# Nanobody substitutions against a Flavobacterium PrcB family protein

The target was a protease complex subunit PrcB family protein from Flavobacterium, possibly a single domain of the full protein. The binding site consisted mostly of loops, with acidic, polar and hydrophobic residues close together. The binder was a 126-residue nanobody (VHH).

Target sequence: MKQIITILSILLLLTSCSNDEQEETAVTFSVIAQDDQFNGDYNNPKINLVINNEAEWNTLKEKMSSYSVSTLKETEIDFTKYQIIAVFDEIRMSSGYSIEVTKVAENEHNRFVQIENFNPGGLSSIITQPFQIIKVSRSAKTVVFQQ

Starting nanobody: QVQLVESGGGLVQAGDSLRLSCAASGRTFSDYMMGWFRQALGKEREFVAVIFARSGSTYYTDSVKGRFTISRDNAKNTVYLQMNSLKPEDTAVYYCARFDEPDPKGRYFLDVGLYWGQGTQVTVSS

In silico complex, binder last:
């Protein structure tokens, strides 16, 4: 009896590893900022962030230049209702790059965030860091970034 | 007015190393982002490397990543470019540059408003 239960537990773990095949439901989101100038020190890494509370949000805003803060469509977020997702490209040596979330979807266990980088051809030789910040409904699901 | 004087160029063989130096005059050197550019015969001047003033972060054009290293010594008002594993396609006049203040959005332009040195020739024979 114990060995059968152990085998069933292993099988359940194996079926959990195929979460990617579960049906996904689209999740709406709104864009709070999208720009290519995040801060003036150019020391922010290429990273994807999930921000679930005011302290984390304030930490991100403190990194932003006064210009990039001015691009925020919302500066105060109710984290009892929402979470913030921020995506950052690498530092680029030209204009014409962008990064954006193109889709948010979720299943029982995961929220999937699809990220795309765009380069239609840089026309200006400037130093940039493309980024996007979105607001989405609060969730306890594990966020999985797809690029 | 800032003056920039490059040195350390020369004729070398493929696979060799060179170290370029750029001596800067003027006050507040430590406040400015610095860079190296190069211009091959018949081509536009192109970005090679930058080093940011406060963060010390460095960025490189793809063709030199892992081979070239930019550094600075603020006490000596000097910027360096260590060039390893040199290739014939690295042959160019190398220019030191000091960046101007960023625009109101915090942008740094790589091709306008820079202060340039006179350049130093690097020739890499096959």

Residues are numbered sequentially along each chain, not by an antibody numbering scheme. All structures and outcomes here were predicted by computation, and none was tested in the laboratory.

In the starting model, the nanobody's CDR2 met target Asp41 and Tyr42, CDR3 ran along target Ser125 to Ile127, and framework Phe47 rested on target Met93. Each trial was built on and compared with the baseline, the best design up to that point.

## Trial 1: Tyr59Phe

Tyr59Phe in CDR2 left predicted binding essentially unchanged. Binder Tyr59 had hydrogen-bonded to the backbone of target Tyr42 and lain against target Ile91 and Met93. Phenylalanine lost the bond but touched all of these residues, suggesting that the ring mattered more than its hydroxyl. Tyrosine was retained.

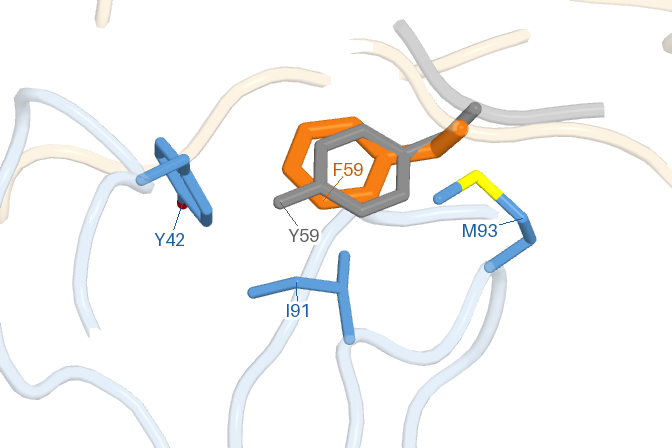
Tyr59Phe beside target Tyr42, Ile91 and Met93, with the old side chain gray, the new one orange and target residues blue, as in all close-ups. Only one of the repeated predictions is pictured each time, with dashes for its possible hydrogen bonds; the description keeps to bonds found in a majority of the models.

## Trial 2: Gly106Pro

Gly106Pro in CDR3 was predicted to impair binding severely. The binder's glycine had made a backbone hydrogen bond to target Tyr42, whereas the variant could not be placed reliably on the target. Proline lacks an amide hydrogen and restricts backbone angles, either of which could have disturbed this loop.

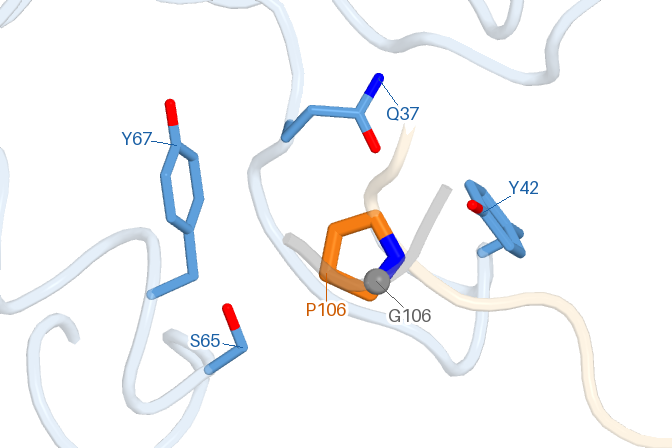
Gly106Pro with target Gln37, Tyr42, Ser65 and Tyr67.

## Trial 3: Arg54Phe, Tyr108His and Asp111Ser

Arg54Phe in CDR2, combined with Tyr108His and Asp111Ser in CDR3, underperformed heavily in silico. In the baseline, binder Arg54 formed a salt bridge with target Asp41, and binder Asp111 touched target Ser125. Binder Tyr108 lay against target Tyr42 and Ile127, pairing backbones with the latter. The variant gave no dependable complex, and the loss could not be assigned to one substitution.

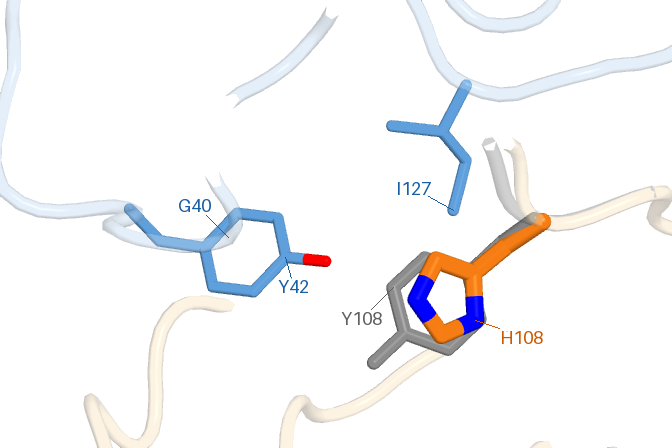
Tyr108His with target Gly40, Tyr42 and Ile127.

## Trial 4: Phe109Leu

Phe109Leu in CDR3 underperformed in silico. Leucine kept phenylalanine's contact with target Ile126, which binder Arg107 and Leu110 now also reached, while binder Asp111 left target Ser125. These small shifts did not clearly explain the decline.

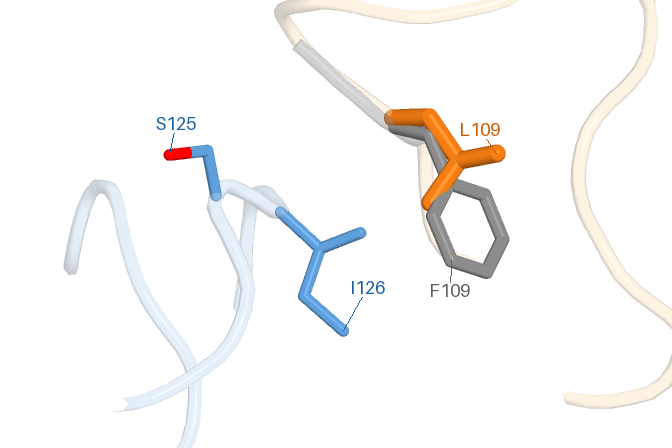
Phe109Leu with target Ser125 and Ile126.

## Trial 5: Arg54Gly, Ser55Arg and Leu110Asp

Predicted binding fell sharply with Arg54Gly and Ser55Arg in CDR2 plus Leu110Asp in CDR3, and no trustworthy binding arrangement emerged. Binder Arg54 and Ser55 had held target Asp41 through its side chain and backbone, respectively. Binder Leu110 had sat against target Met93, Ser125 and Ile127, with a backbone hydrogen bond to Ser125. A carboxylate in that largely nonpolar setting was plausibly costly, but its effect was not isolated.

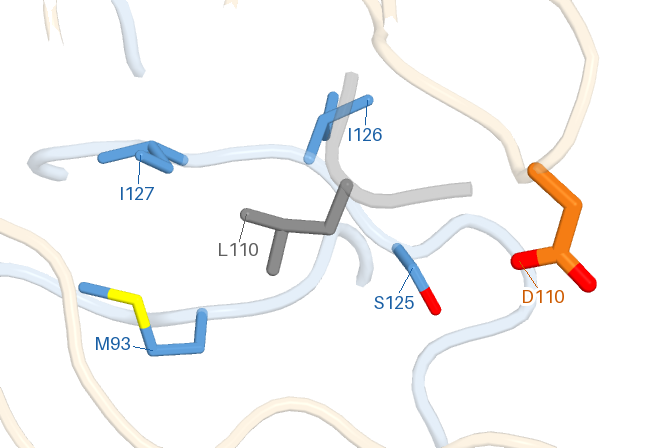
Leu110Asp, overlaid on the baseline's pose, with target Met93, Ser125, Ile126 and Ile127.

## Trial 6: Leu110Trp

Leu110Trp was predicted to impair binding. Tryptophan kept the backbone bond to target Ser125 and added a hydrogen bond to the backbone of target Met93. However, it touched target Ile126 instead of Ile127, and binder Tyr59 lost contact with Met93. The larger ring probably fitted less well between Met93 and Ile127, at a cost the new bond did not repay.

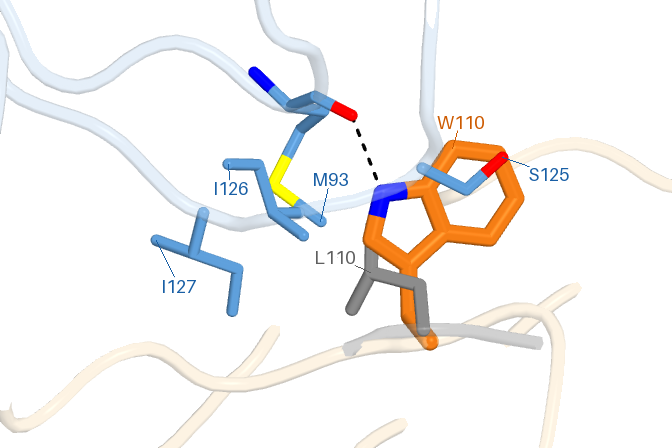
Leu110Trp with target Met93, Ser125, Ile126 and Ile127.

## Trial 7: Phe52Tyr

With Phe52Tyr in CDR2, the design underperformed in silico. Both rings contacted target Asp41 and Tyr42, but only phenylalanine reached target Ile127. The added hydroxyl may have displaced the ring from that hydrophobic side chain.

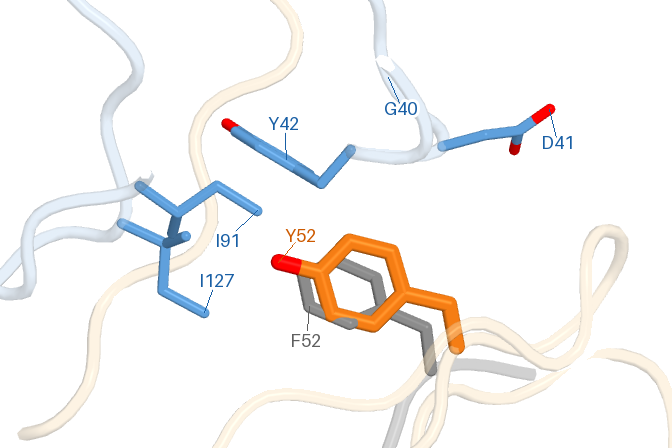
Phe52Tyr with target Gly40, Asp41, Tyr42, Ile91 and Ile127.

## Trial 8: Arg107Ala

Arg107Ala in CDR3 weakened predicted binding. The binder's arginine had lain against target Gln37, while alanine only grazed target Gln37 and Tyr42. The substitution removed both reach and positive charge, and either might have mattered.

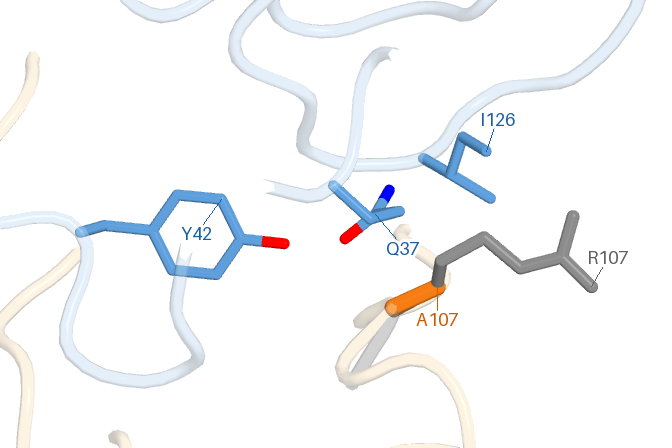
Arg107Ala with target Gln37, Tyr42 and Ile126.

## Trial 9: Arg107Leu

Arg107Leu underperformed by a wide margin in silico. Leucine preserved the contact with target Gln37, so contacts alone did not account for the loss. Taken with alanine, it suggested that nonpolar bulk could not replace arginine's charged tip.

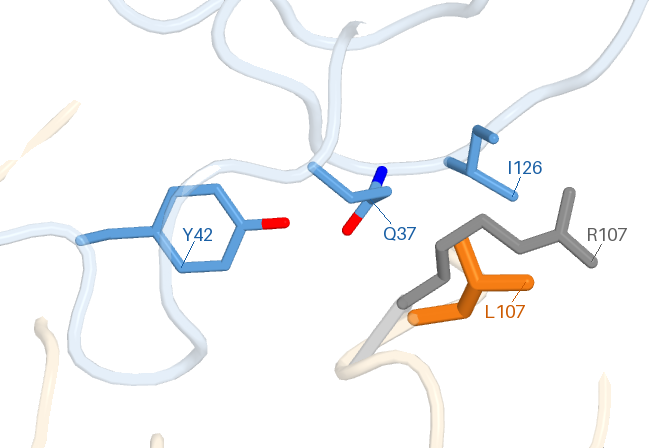
Arg107Leu with target Gln37, Tyr42 and Ile126.

## Trial 10: Ser55His

Ser55His in CDR2 performed on a par with the baseline in silico. Histidine maintained serine's hydrogen bond to the backbone of target Asp41 and added contact with target Asp41 and Asn43. The position apparently had room for a larger polar residue without benefiting from it, and serine stayed.

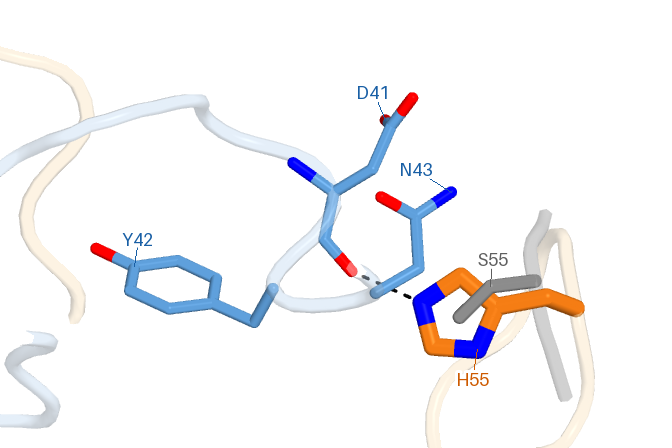
Ser55His with target Asp41, Tyr42 and Asn43.

## Trial 11: Asp111Glu

Asp111Glu in CDR3 made no appreciable difference to predicted binding. Both acidic side chains touched target Ser125, and the extra methylene found no new partner. The baseline remained the starting design.

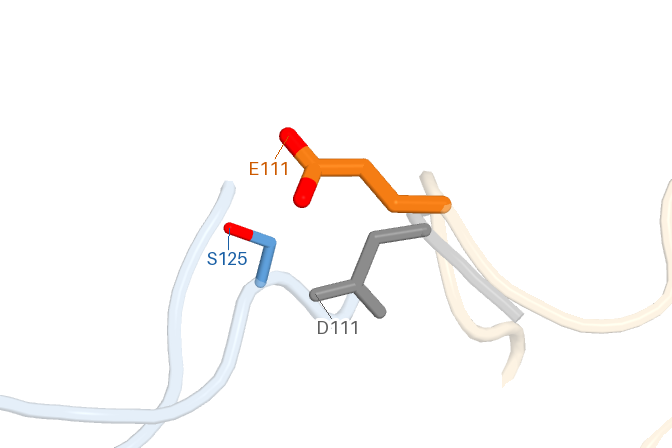
Asp111Glu with target Ser125.

## Trial 12: Phe109Ser

Phe109Ser was predicted to improve binding and became the baseline. Phenylalanine had rested on target Ile126, whereas serine only brushed target Ser125 and Ile126. Elsewhere, binder Lys105 gained salt bridges to target Asp35 and Asp36, binder Ser55 added contact with target Asp41, and binder Asp111 left Ser125. A small polar residue may have let CDR3 settle toward the acidic residues in a way that neither phenylalanine nor leucine allowed.

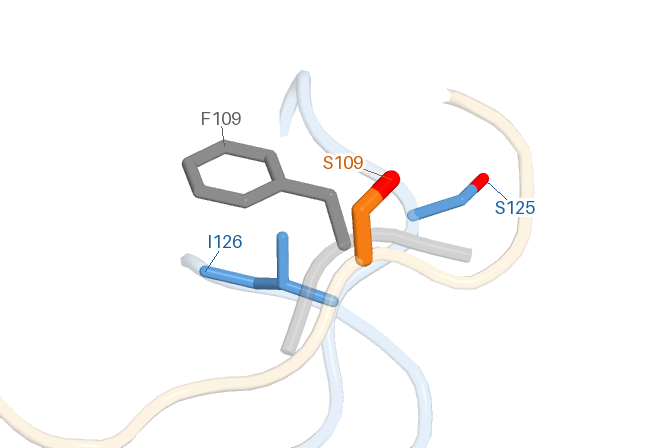
Phe109Ser with target Ser125 and Ile126.

## Trial 13: Arg107Gln

Arg107Gln underperformed the new baseline in silico. In that baseline, binder Arg107 formed a salt bridge with target Asp36 and contacted target Gln37, Ile126 and Thr128. Glutamine kept only Gln37 and Ile126, and binder Lys105 lost its salt bridges and its contact with Gln37. Polarity without charge seemed insufficient to hold this part of the loop.

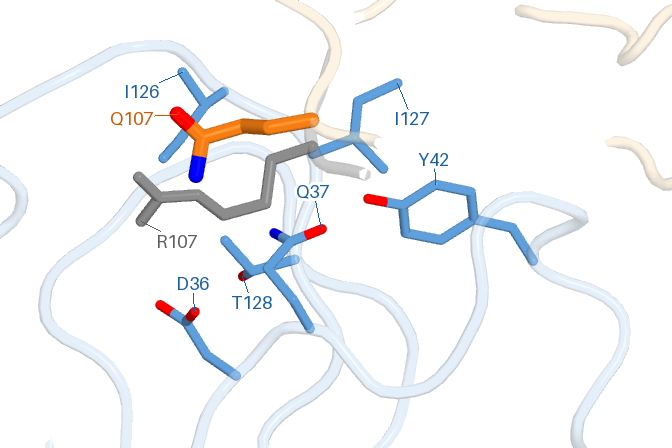
Arg107Gln with target Asp36, Gln37, Tyr42, Ile126, Ile127 and Thr128.

## Trial 14: Arg107Pro

A large drop in predicted binding followed Arg107Pro, and the variant's position on the target was uncertain. Proline removed the charge that had paired with target Asp36. It may also have distorted the backbone next to binder Tyr108, which was hydrogen-bonded to target Ile127.

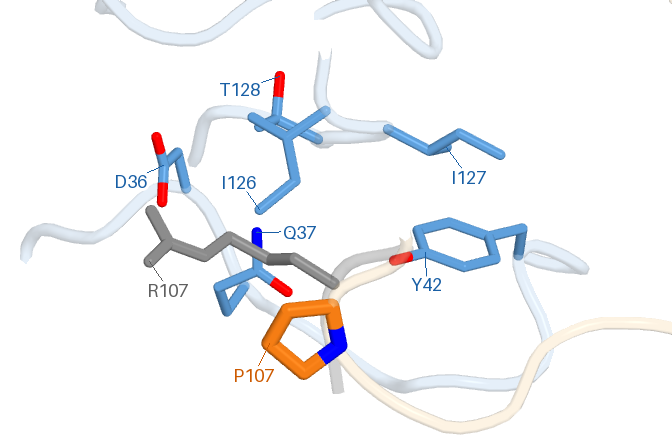
Arg107Pro with target Asp36, Gln37, Tyr42, Ile126, Ile127 and Thr128.

## Trial 15: Asp100Gly

Asp100Gly in CDR3 outperformed the baseline in silico and was carried forward alongside Phe109Ser. Neither residue touched the target consistently. Binder Lys105 lost contact with target Gln37, and binder Gly106 lost its hydrogen bond to target Tyr42, so the contacts did not explain the gain. Greater loop freedom, or less negative charge facing an acidic site, might have contributed.

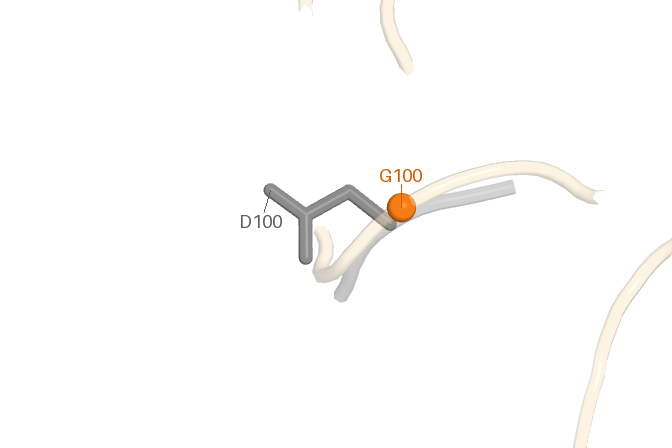
Asp100Gly, with no target residue near enough to be drawn.

## Trial 16: Lys105Val

Lys105Val in CDR3 was predicted to impair binding. Valine, like lysine, contacted target Tyr67, while binder Ser55 lost contact with target Asn43. The likelier cost was the removal of positive charge near target Asp35 and Asp36, although lysine's salt bridges to them were not evident in this particular comparison.

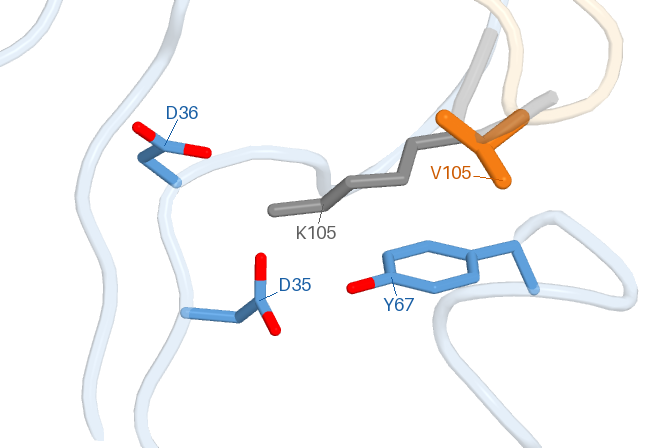
Lys105Val with target Asp35, Asp36 and Tyr67.

## Trial 17: Met33Val, Arg54Lys and Pro104Trp

Together, Met33Val in CDR1, Arg54Lys in CDR2 and Pro104Trp in CDR3 outperformed the baseline in silico, and all were kept. Valine gave up methionine's contact with target Ile127. Binder Arg54 by now only skimmed target Asp41, as did its lysine replacement. Tryptophan lay against target Tyr67, which proline had hardly reached, and binder Gly106 regained its bond to target Tyr42. The aromatic contact was a plausible source of the gain, but no substitution was tested alone.

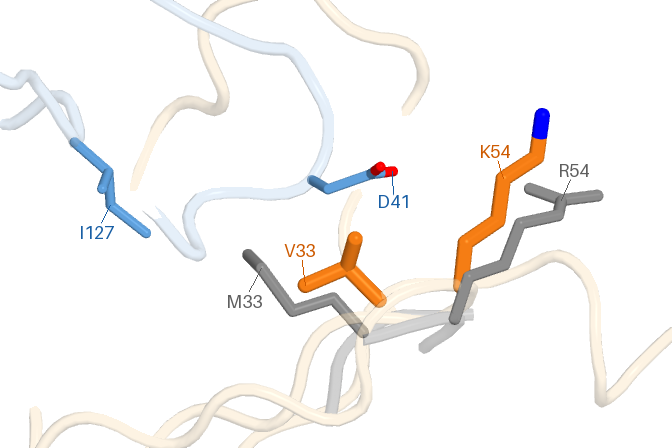
Arg54Lys and Met33Val with target Asp41 and Ile127.

## Trial 18: Asp103Tyr

Asp103Tyr in CDR3 was predicted to impair binding greatly. Tyrosine made firmer contact with target Ile126 than aspartate had. Binder Phe52 and Lys54 gained contact with target Asp41, and binder Arg107 gained a salt bridge to target Asp35. However, binder Trp104 left target Tyr67, and binder Lys105 lost its salt bridges to target Asp35 and Asp36. The bulky ring appeared to rearrange the loop at the expense of more useful interactions.

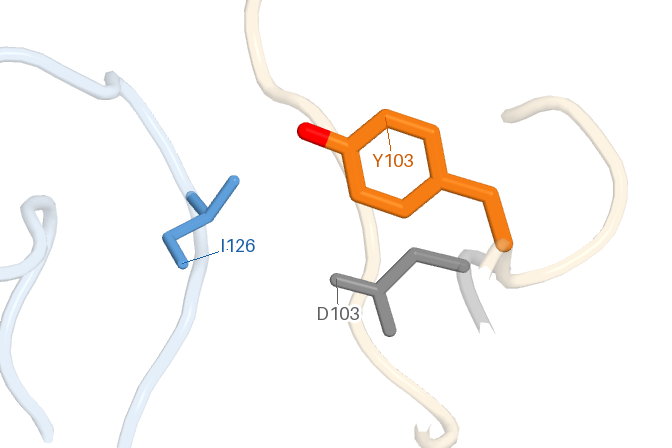
Asp103Tyr with target Ile126.

## The resulting design

The best design came from trial 17 and carried Met33Val, Arg54Lys, Asp100Gly, Pro104Trp and Phe109Ser. It far outperformed the starting nanobody in silico, and its interface was modelled with confidence.

Final nanobody: QVQLVESGGGLVQAGDSLRLSCAASGRTFSDYVMGWFRQALGKEREFVAVIFAKSGSTYYTDSVKGRFTISRDNAKNTVYLQMNSLKPEDTAVYYCARFGEPDWKGRYSLDVGLYWGQGTQVTVSS

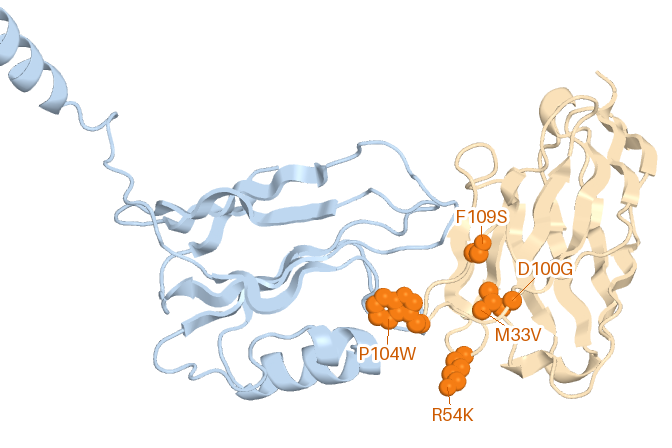
The whole final complex, with the target pale blue, the binder pale orange and the side chains that differ from the start as orange spheres.

## What the predictions favored at this site

The predictions favored a hydrophobic core around target Tyr42, Ile91, Met93 and Ile127, covered by binder Phe47, Val50, Phe52, Tyr59, Phe99, Tyr108 and Leu110. Phenylalanine was preferred to tyrosine at 52 and leucine to tryptophan at 110, while either phenylalanine or tyrosine served at 59. Binder Tyr108 and Leu110 also paired backbones with target Ile127 and Ser125, and binder Ser55, Ser57 and Tyr59 hydrogen-bonded to the backbone of target Asp41 or Tyr42.

Near target Asp35 and Asp36, the models favored positive charge from binder Lys105 and Arg107, and every neutral replacement tried did worse. They also favored serine at binder position 109 and glycine at 100. Binder Trp104 against target Tyr67 looked worth keeping, although it was supported only in combination.

The predictions argued against proline at binder positions 106 and 107, tyrosine at 103, and leucine at 109. Added contacts were a poor guide on their own, especially when they displaced the hydrophobic core or the charged stretch of CDR3.